# A nanobody against a bacteriophage CI repressor domain

An arginine stands in a loop of the target, next to a phenylalanine, offering both a positive charge and a flat face to pack against. The target is a bacteriophage CI repressor N-terminal domain-containing protein from Desulfovibrionaceae, and the binder is a nanobody. Nothing here has been assayed: the structures and all effects on binding are a model's predictions.

Target sequence: MCQFNFPEAYARIQEATGCRTQTELAAYLGIRQSSISDAKRRGSIPADWLLILLRRKGFNPDWLISGQGARFLIPCGCAANASADSSQHA

Starting nanobody: QVQLQESGGGLVQAGGSLRLSCAVSGSFSSILFTDWYRQAPGKQRELVASLARTGRTRYADSVKGRFTITRDNAKNTVYLQMNSLKPEDTAVYYCHAVVDLPSGNGPLYHYWGQGTQVTVSS

Co-folded model of the target and the binder:
């Protein structure tokens, strides 16, 4: 079981979404603001948030939770230019 | 579109300092992260420093306390101040930007500069 630091994980989610407030984050994730409050009270990050950020933005769930490793998930079978990041856009 | 141009690389003796610049053209306010990466010959490209739109900075353990990433919004430029340089810091340094659409809908876009060589001699 990894050491989990909820304030740091939440901060990385704010960085990943660019959201500064609970209202902005709830709108971004498509959930009720009360769900943000519940997660903060429990000190845990719901798996659904991680899946949304992975599917929509490509963020590595392990990085969001732990701060370790690559910020972006590199798809299986693709050559990586660096262990930390993904491809460029034209 | 965002374009990145690095400058400020060169040859410096160990213990010296350099300041890298990354000039950003395009919409600066839509950038979520501006980062510096480096790649030495035969090694994988690694994250050196990151500056989030929120202002939070992050550094690789190998450069903490020696390197500082900053931003000058008036000049649309991000800097990497590199102090106490070591031969191990020799690499091509790349500026990297991660951009979200203004609406927040859709994927993130990643932009890379051409790179600038830093060579630290003993």
């Amino acid at each position: 079981m990894c050491q989990f630091n909820f304030p740091e994980a939440y901060a990385r989610i704010q960085e990943a979404t660019g959201c500064r407030t609970q209202t902005e984050l709830a709108a971004y994730l498509g959930i009720r603001q009360s769900s943000i409050s519940d997660a903060k009270r429990r000190g845990s990050i719901p798996a659904d948030w991680l899946l949304i950020l992975l599917r929509r933005k490509g963020f590595n769930p392990d990085w969001l939770i732990s701060g370790q490793g690559a910020r972006f998930l590199i798809p299986c079978g693709c050559a990586a230019n660096a262990s930390a990041d993904s491809s460029q856009h034209a | 579109q965002v374009q990145l141009q690095e400058s400020g690389g060169g040859l410096v003796q160990a213990g010296g300092s350099l300041r890298l610049s990354c000039a950003v053209s395009g919409s600066f306010s839509s950038i979520l992260f501006t980062d510096w990466y480096r790649q030495a010959p035969g090694k994988q490209r690694e994250l050196v420093a990151s500056l989030a739109r929120t202002g939070r900075t992050r550094y690789a353990d190998s450069v903490k306390g020696r390197f500082t990433i900053t931003r000058d919004n008036a000049k649309n430029t991000v800097y990497l101040q590199m102090n106490s340089l070591k031969p191990e810091d020799t690499a091509v340094y790349y500026c990297h930007a991660v951009v979200d659409l203004p609406s927040g809908n859709g994927p993130l876009y990643h932009y890379w500069g051409q790179g600038t060589q830093v060579t630290v001699s003993s």

Numbering runs sequentially along each chain, without an antibody scheme. At the start, the loop arginine, target Arg71, pairs with binder Asp35. CDR2 faces target Glu15, while CDR3 lies across target Lys57, Phe59 and Phe72. Every edit is to the nanobody, and each variant is compared with the baseline, the best design so far.

1. Leu32 to Phe in CDR1, with Ser50 to Thr in CDR2, makes the modelled interaction weaker. Leu32 only grazes target Glu15, Ala16 and Gly18, while Ser50 hydrogen-bonds to target Arg71. Both replacements add bulk, and threonine keeps a hydroxyl, but the variant has no reliable placement to show which matters.

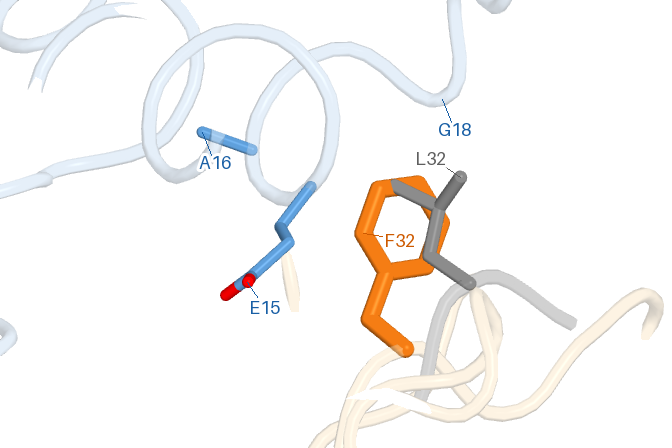
Leu32 to Phe near target Glu15, Ala16 and Gly18, with the old side chain gray, the new one orange and target residues blue. Here and below, any dashes link polar atoms that lie close in one sampled model; only those that persist from model to model count as bonds in the text.

2. With Arg56 to Gln in CDR2 and Tyr109 to Ile in CDR3, the modelled interaction is about unchanged, and the baseline stays. The nanobody shifts, and glutamine still packs on target Glu15 but gives up the salt bridges to it and to Glu8. Position 109 loses a faint contact with target His89. Those bridges appear dispensable, at least in this pairing.

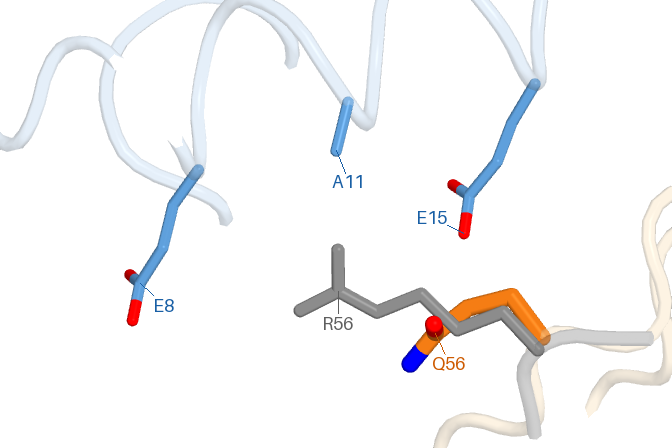
Arg56 to Gln beside target Glu8, Ala11 and Glu15.

3. His96 to Asp and His110 to Asn, both in CDR3, cause the modelled interface to deteriorate. His96 brushes target Arg71, and His110 packs on target Phe72. An acid near the arginine looks reasonable, but asparagine has no ring to offer the phenylalanine. The pose is too uncertain to test either thought.

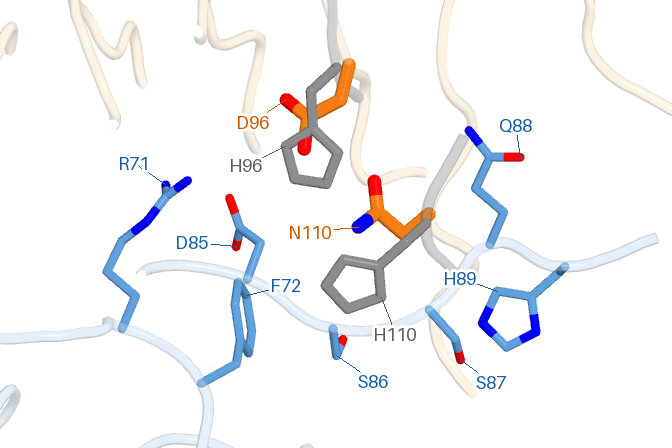
His110 to Asn and His96 to Asp, laid onto the earlier pose near target Arg71 and Phe72.

4. Arg56 to Phe in CDR2 and Pro107 to Asp in CDR3 leave the modelled interaction much weaker, with no dependable pose. The binder's arginine bridges target Glu8 and Glu15, and the proline skims the target's own Arg56. Variant 2 tolerates losing those bridges, so I suspect either a ring beside the acids or the loss of proline's backbone restraint.

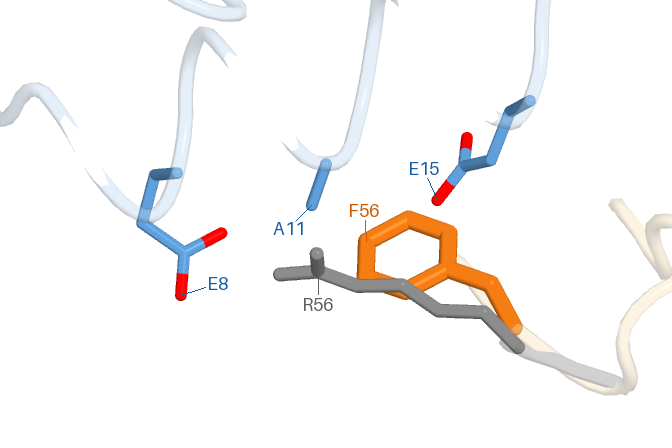
Arg56 to Phe, laid onto the earlier pose beside target Glu8, Ala11 and Glu15.

5. When Asp35 to Glu in CDR1 joins Arg58 to Glu in CDR2, the modelled interaction gets weaker. Asp35 forms a salt bridge with target Arg71, which a longer acid might overshoot. Arg58 lies against the like-charged target Arg12 but pairs with Glu15, so reversing its charge may trade one repulsion for another. No clear pose emerges.

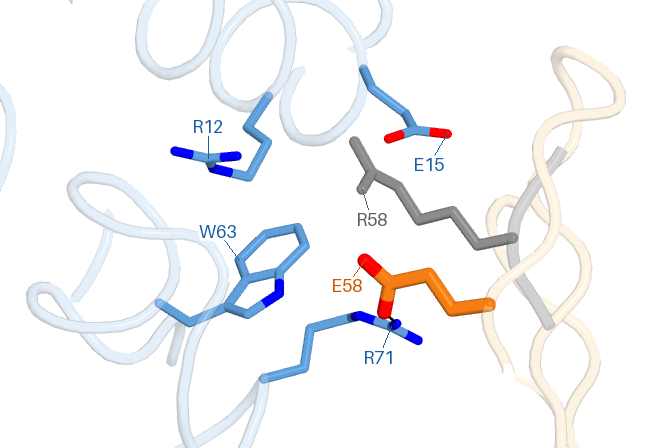
Arg58 to Glu among target Arg12, Glu15, Trp63 and Arg71.

6. Ser50 to Trp in CDR2, with Asn105 to Gln in CDR3, makes the modelled interaction stronger. Tryptophan replaces a hydrogen bond to target Arg71 with packing, plausibly because an indole suits the flat, cationic guanidinium. Where asparagine grazes only target Lys57, glutamine also brushes Ala27, Tyr28 and Arg56. The pose shifts, and binder Arg56 loses its bridge to target Glu8. Both edits enter the baseline.

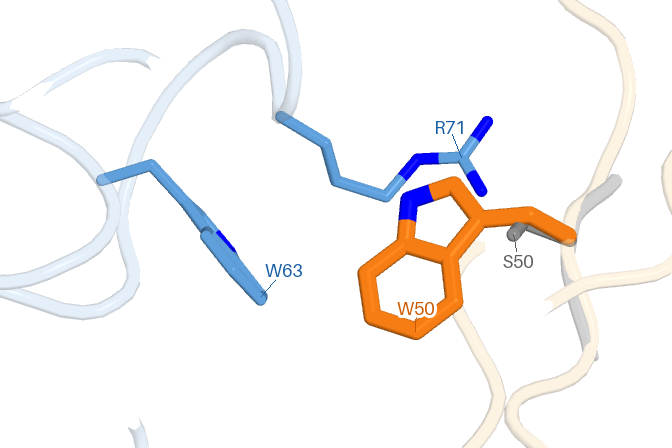
Ser50 to Trp by target Trp63 and Arg71, with the old binder laid onto the new pose.

7. Gly106 to His and Pro107 to Ile, in CDR3, make the modelled interface deteriorate sharply. Histidine keeps the backbone hydrogen bond to target Lys57 and adds packing on Tyr28, while isoleucine merely skims Lys57. However, the nanobody moves and binder Gly104 loses its own backbone bond to that lysine. The glycine-proline pair may set the loop's shape.

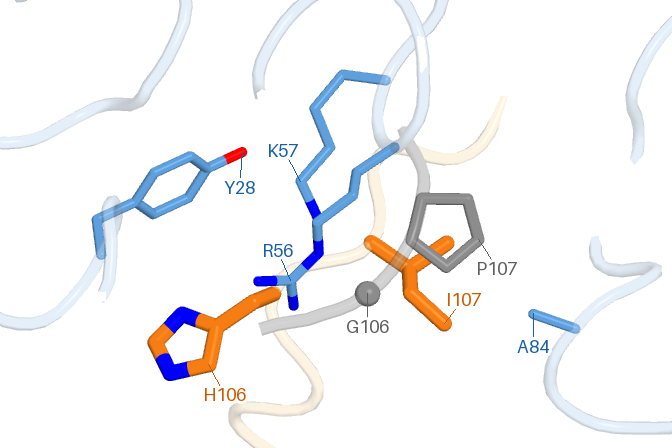
Gly106 to His and Pro107 to Ile near target Tyr28, Arg56 and Lys57, with the old binder laid onto the new pose.

8. After Pro107 to Phe and Leu108 to His in CDR3, the modelled interaction is far weaker and the placement unresolved. The proline has little contact, but Leu108 packs on target Lys57, Phe59 and Phe72. A polar imidazole probably suits that greasy patch poorly, though losing the proline could also contribute.

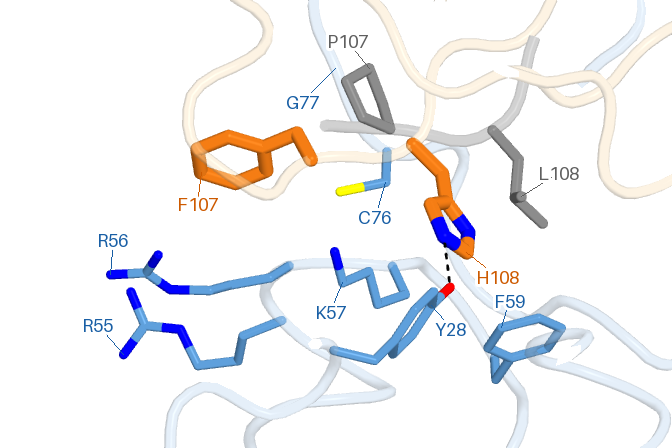
Leu108 to His and Pro107 to Phe near target Tyr28, Lys57 and Phe59.

9. With Leu101 to Asp and Gly104 to Asp in CDR3, the modelled interface improves. Position 101 goes from no stable contact to grazing target Lys57. Asp104 keeps the backbone bond to that lysine and adds packing on Tyr28. As the pose adjusts, binder Asp100 also packs on Tyr28 and binder Gln105 hydrogen-bonds to target Arg56. Negative charge likely complements this basic patch, although neither new acid forms a salt bridge. This becomes the baseline.

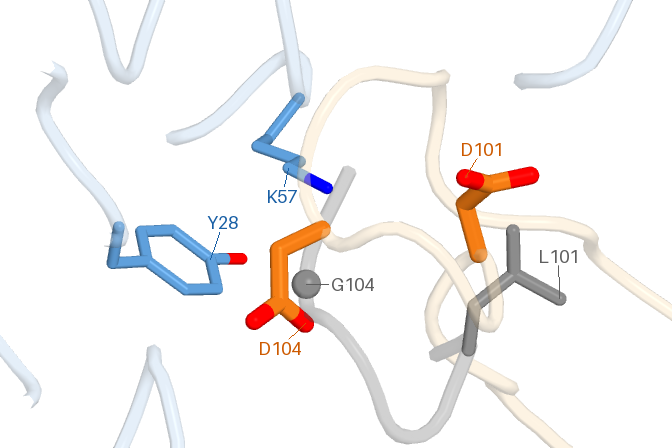
Gly104 to Asp and Leu101 to Asp beside target Tyr28 and Lys57.

10. Leu32 to Gly in CDR1 and Arg53 to Tyr in CDR2 give a much weaker modelled interaction. Glycine drops a light contact with target Ala16. Tyrosine packs on target Ala16 and Gly18, where arginine only brushes Gly18, but the pose shifts and binder Thr54 loses its hydrogen bond to target Glu15. The added packing seems a poor exchange.

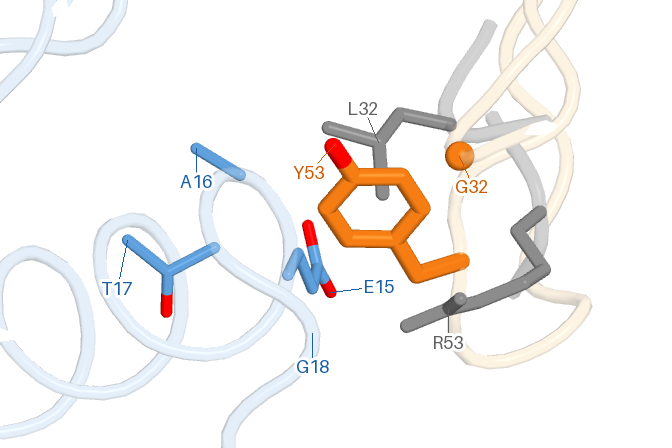
Arg53 to Tyr and Leu32 to Gly along target Glu15, Ala16, Thr17 and Gly18.

11. The modelled interface deteriorates badly with Phe33 to Leu in CDR1 and Gly106 to Ala in CDR3. Phe33 packs on target Arg71 and Phe72, and Gly106 bonds through its backbone to target Lys57. Leucine lacks the aromatic face and alanine restricts the backbone; without a trustworthy pose, either could be responsible.

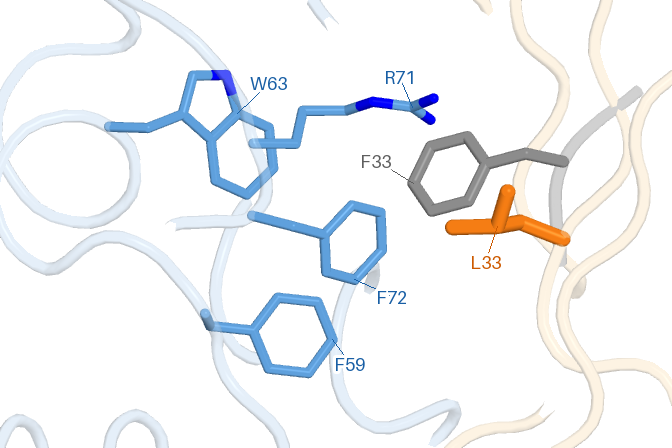
Phe33 to Leu among target Phe59, Trp63, Arg71 and Phe72.

12. Asp104 to Met and Gly106 to Gln, in CDR3, weaken the modelled interaction. In the shifted pose, glutamine preserves the backbone bond to target Lys57. Methionine only grazes that lysine, losing both the aspartate's backbone bond and its packing on target Tyr28, which may explain the decline.

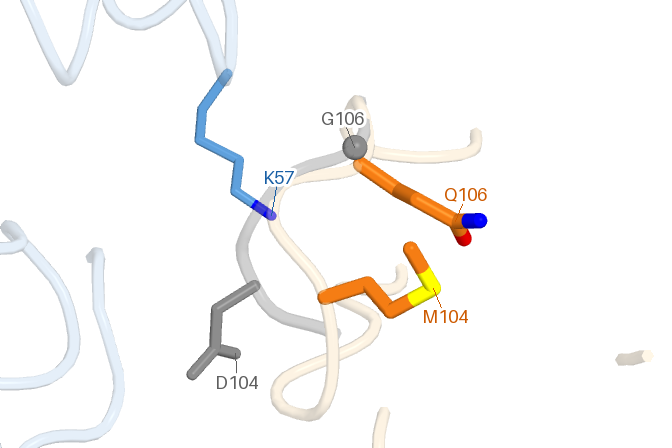
Asp104 to Met and Gly106 to Gln by target Lys57, with the old binder laid onto the new pose.

13. For Leu108 to Tyr with His110 to Arg, both in CDR3, the modelled interaction gets much weaker. Tyrosine keeps leucine's partners and adds a hydrogen bond to the target's Ala16 backbone, and arginine still packs on target Phe72. As the nanobody shifts, its Phe33 gains packing on target Glu15 and its Asp100 loses packing on target Tyr28. These exchanges hardly explain so large a drop.

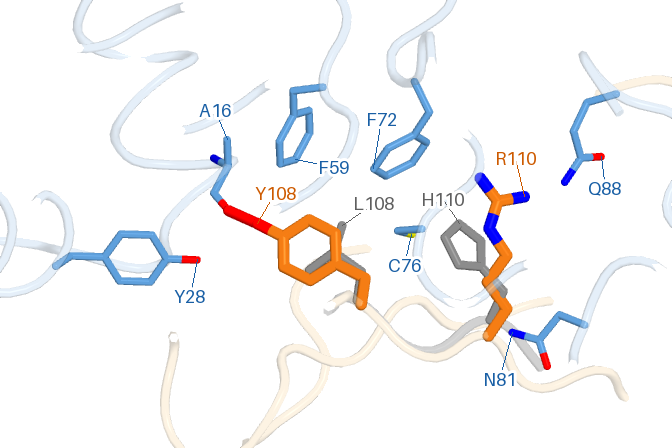
Leu108 to Tyr and His110 to Arg near target Ala16, Tyr28, Phe59 and Phe72.

14. Ala52 to Glu in CDR2, with Leu108 to Phe in CDR3, weakens the modelled interaction greatly, leaving no credible pose. Ala52 lies just against target Glu15, where another acid would probably be repelled. Phenylalanine keeps position 108 hydrophobic but may not fit leucine's place among target Lys57, Phe59 and Phe72.

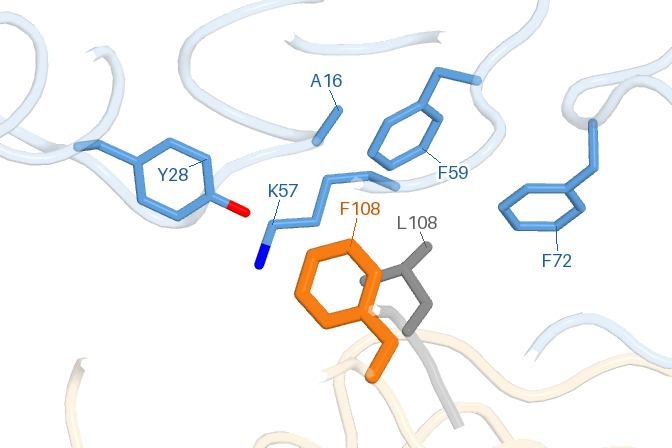
Leu108 to Phe, laid onto the earlier pose near target Lys57, Phe59 and Phe72.

15. Pairing Asp100 to Glu with Leu108 to Phe in CDR3 makes the modelled interface deteriorate steeply, and the placement is uncertain. Asp100 hydrogen-bonds to and packs on target Tyr28 while bridging to Lys57, an arrangement that an extra methylene could upset. Phe108 is shared with variant 14, which casts suspicion on it without isolating it.

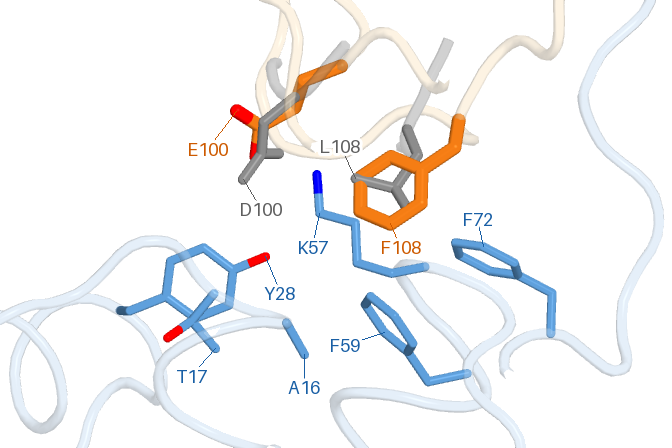
Leu108 to Phe and Asp100 to Glu near target Tyr28, Lys57, Phe59 and Phe72.

16. Trp50 to Ser in CDR2 and Asp101 to Leu in CDR3, both reversions, make the modelled interaction far weaker. Serine regains its hydrogen bond to target Arg71 but forfeits tryptophan's packing on Arg71 and Trp63, and leucine loses touch with target Lys57. In the altered pose, binder Phe33 trades target Phe72 for Glu15, and binder Thr54 loses its hold on Glu15. Tryptophan may help seat its neighbours, though its effect is not separated from Asp101's.

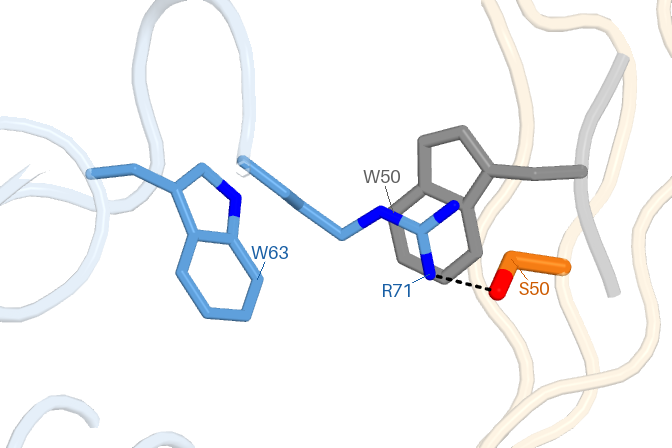
Trp50 to Ser beside target Trp63 and Arg71.

17. With Gln105 to Tyr and Leu108 to Asp in CDR3, the modelled interface deteriorates severely, and no convincing pose remains. Gln105 hydrogen-bonds to target Arg56 and the Tyr28 backbone, which a rigid ring may not manage. Aspartate at 108 would put a charge against target Phe59 and Phe72, probably a costly burial.

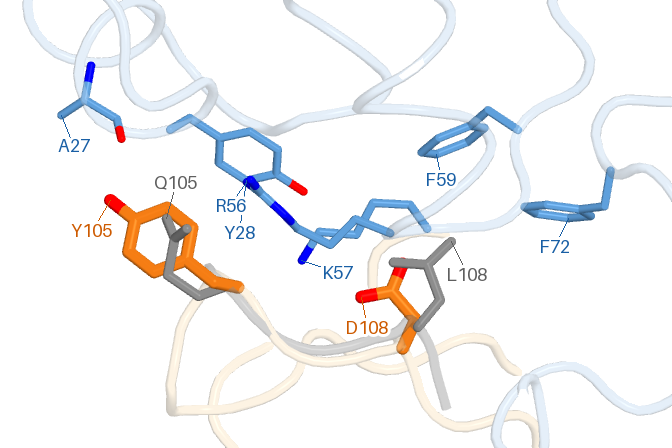
Leu108 to Asp and Gln105 to Tyr, laid onto the earlier pose near target Tyr28, Arg56, Phe59 and Phe72.

18. Val98 to His and Asp104 to Leu, in CDR3, leave a much weaker modelled interaction. Both keep their predecessors' contacts, 98 with target Phe72 and 104 with target Tyr28 and Lys57. Binder Phe33 gains packing on target Ala16, but binder His110 leaves Phe72 and binder Thr54 loses its hydrogen bond to target Glu15. Crowding at Phe72, or lost charge near Lys57, could be the cause.

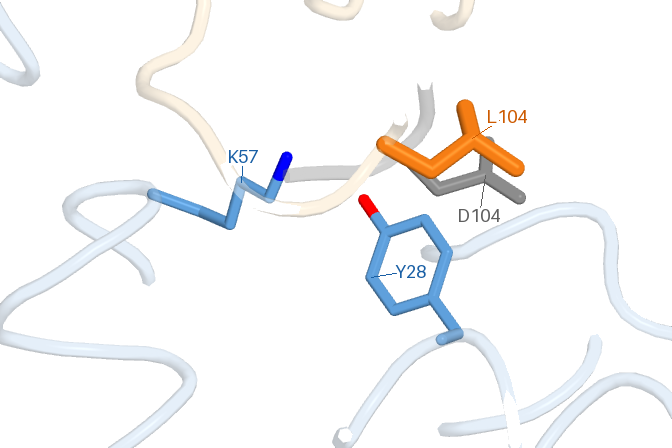
Asp104 to Leu beside target Tyr28 and Lys57.

19. Arg53 to Ser and Arg58 to Asn, in CDR2, make the modelled interaction stronger. In the baseline these arginines only brush target Gly18 and Gly67, respectively. The pose shifts, and neither replacement holds a lasting contact, so contacts do not explain the gain. Shedding positive charge near a largely basic site may help. Both edits are kept.

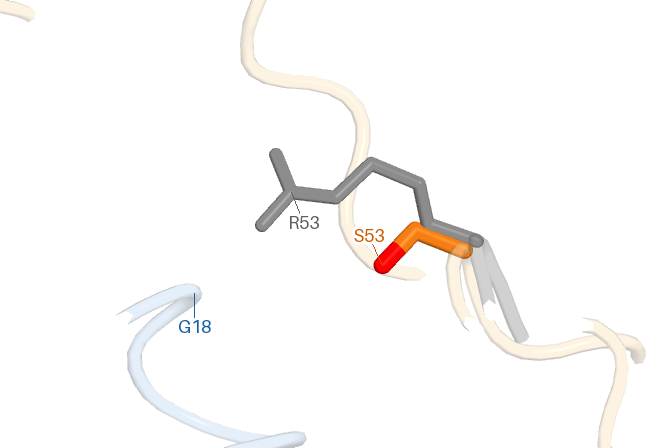
Arg53 to Ser near target Gly18.

Variant 19 is the best design overall, with a confidently modelled interface and a predicted interaction far stronger than the start's. It carries Trp50, Ser53, Asn58, Asp101, Asp104 and Gln105.

Final nanobody: QVQLQESGGGLVQAGGSLRLSCAVSGSFSSILFTDWYRQAPGKQRELVAWLASTGRTNYADSVKGRFTITRDNAKNTVYLQMNSLKPEDTAVYYCHAVVDDPSDQGPLYHYWGQGTQVTVSS

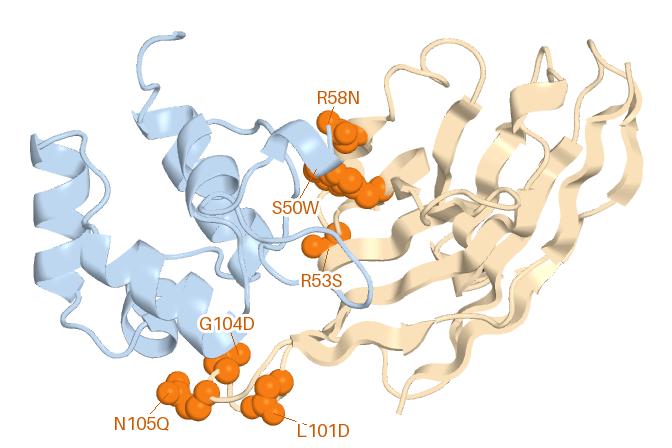
The final complex, with the target pale blue, the binder pale orange and side chains that differ from the start as orange spheres.

What does this target want? Since every edit comes paired, preferences at single positions are inferences. Around target Arg71, the predictions favor a short acid at binder position 35 and aromatics at 33 and 50, with Trp50 also reaching target Trp63. At target Phe59 and Phe72, they favor leucine at 108, with Val98 and His110 covering Phe72.

Near target Tyr28, Arg56 and Lys57, they favor an acidic, polar CDR3: aspartates at 100, 101 and 104, glutamine at 105, and an intact Gly106-Pro107 pair, with the backbone at 104 and 106 bonding to the lysine. At target Glu15, they favor a small residue at binder position 52 and a hydrogen-bonding threonine at 54, while the charge of binder Arg56 seems optional.

The predictions argue against rings or charge at 108, hydrophobic replacements at 104, longer acids at 35 and 100, and idle arginines at 53 and 58. They also discourage chasing a new contact at the expense of the hydrogen bonds to target Glu15 and Lys57.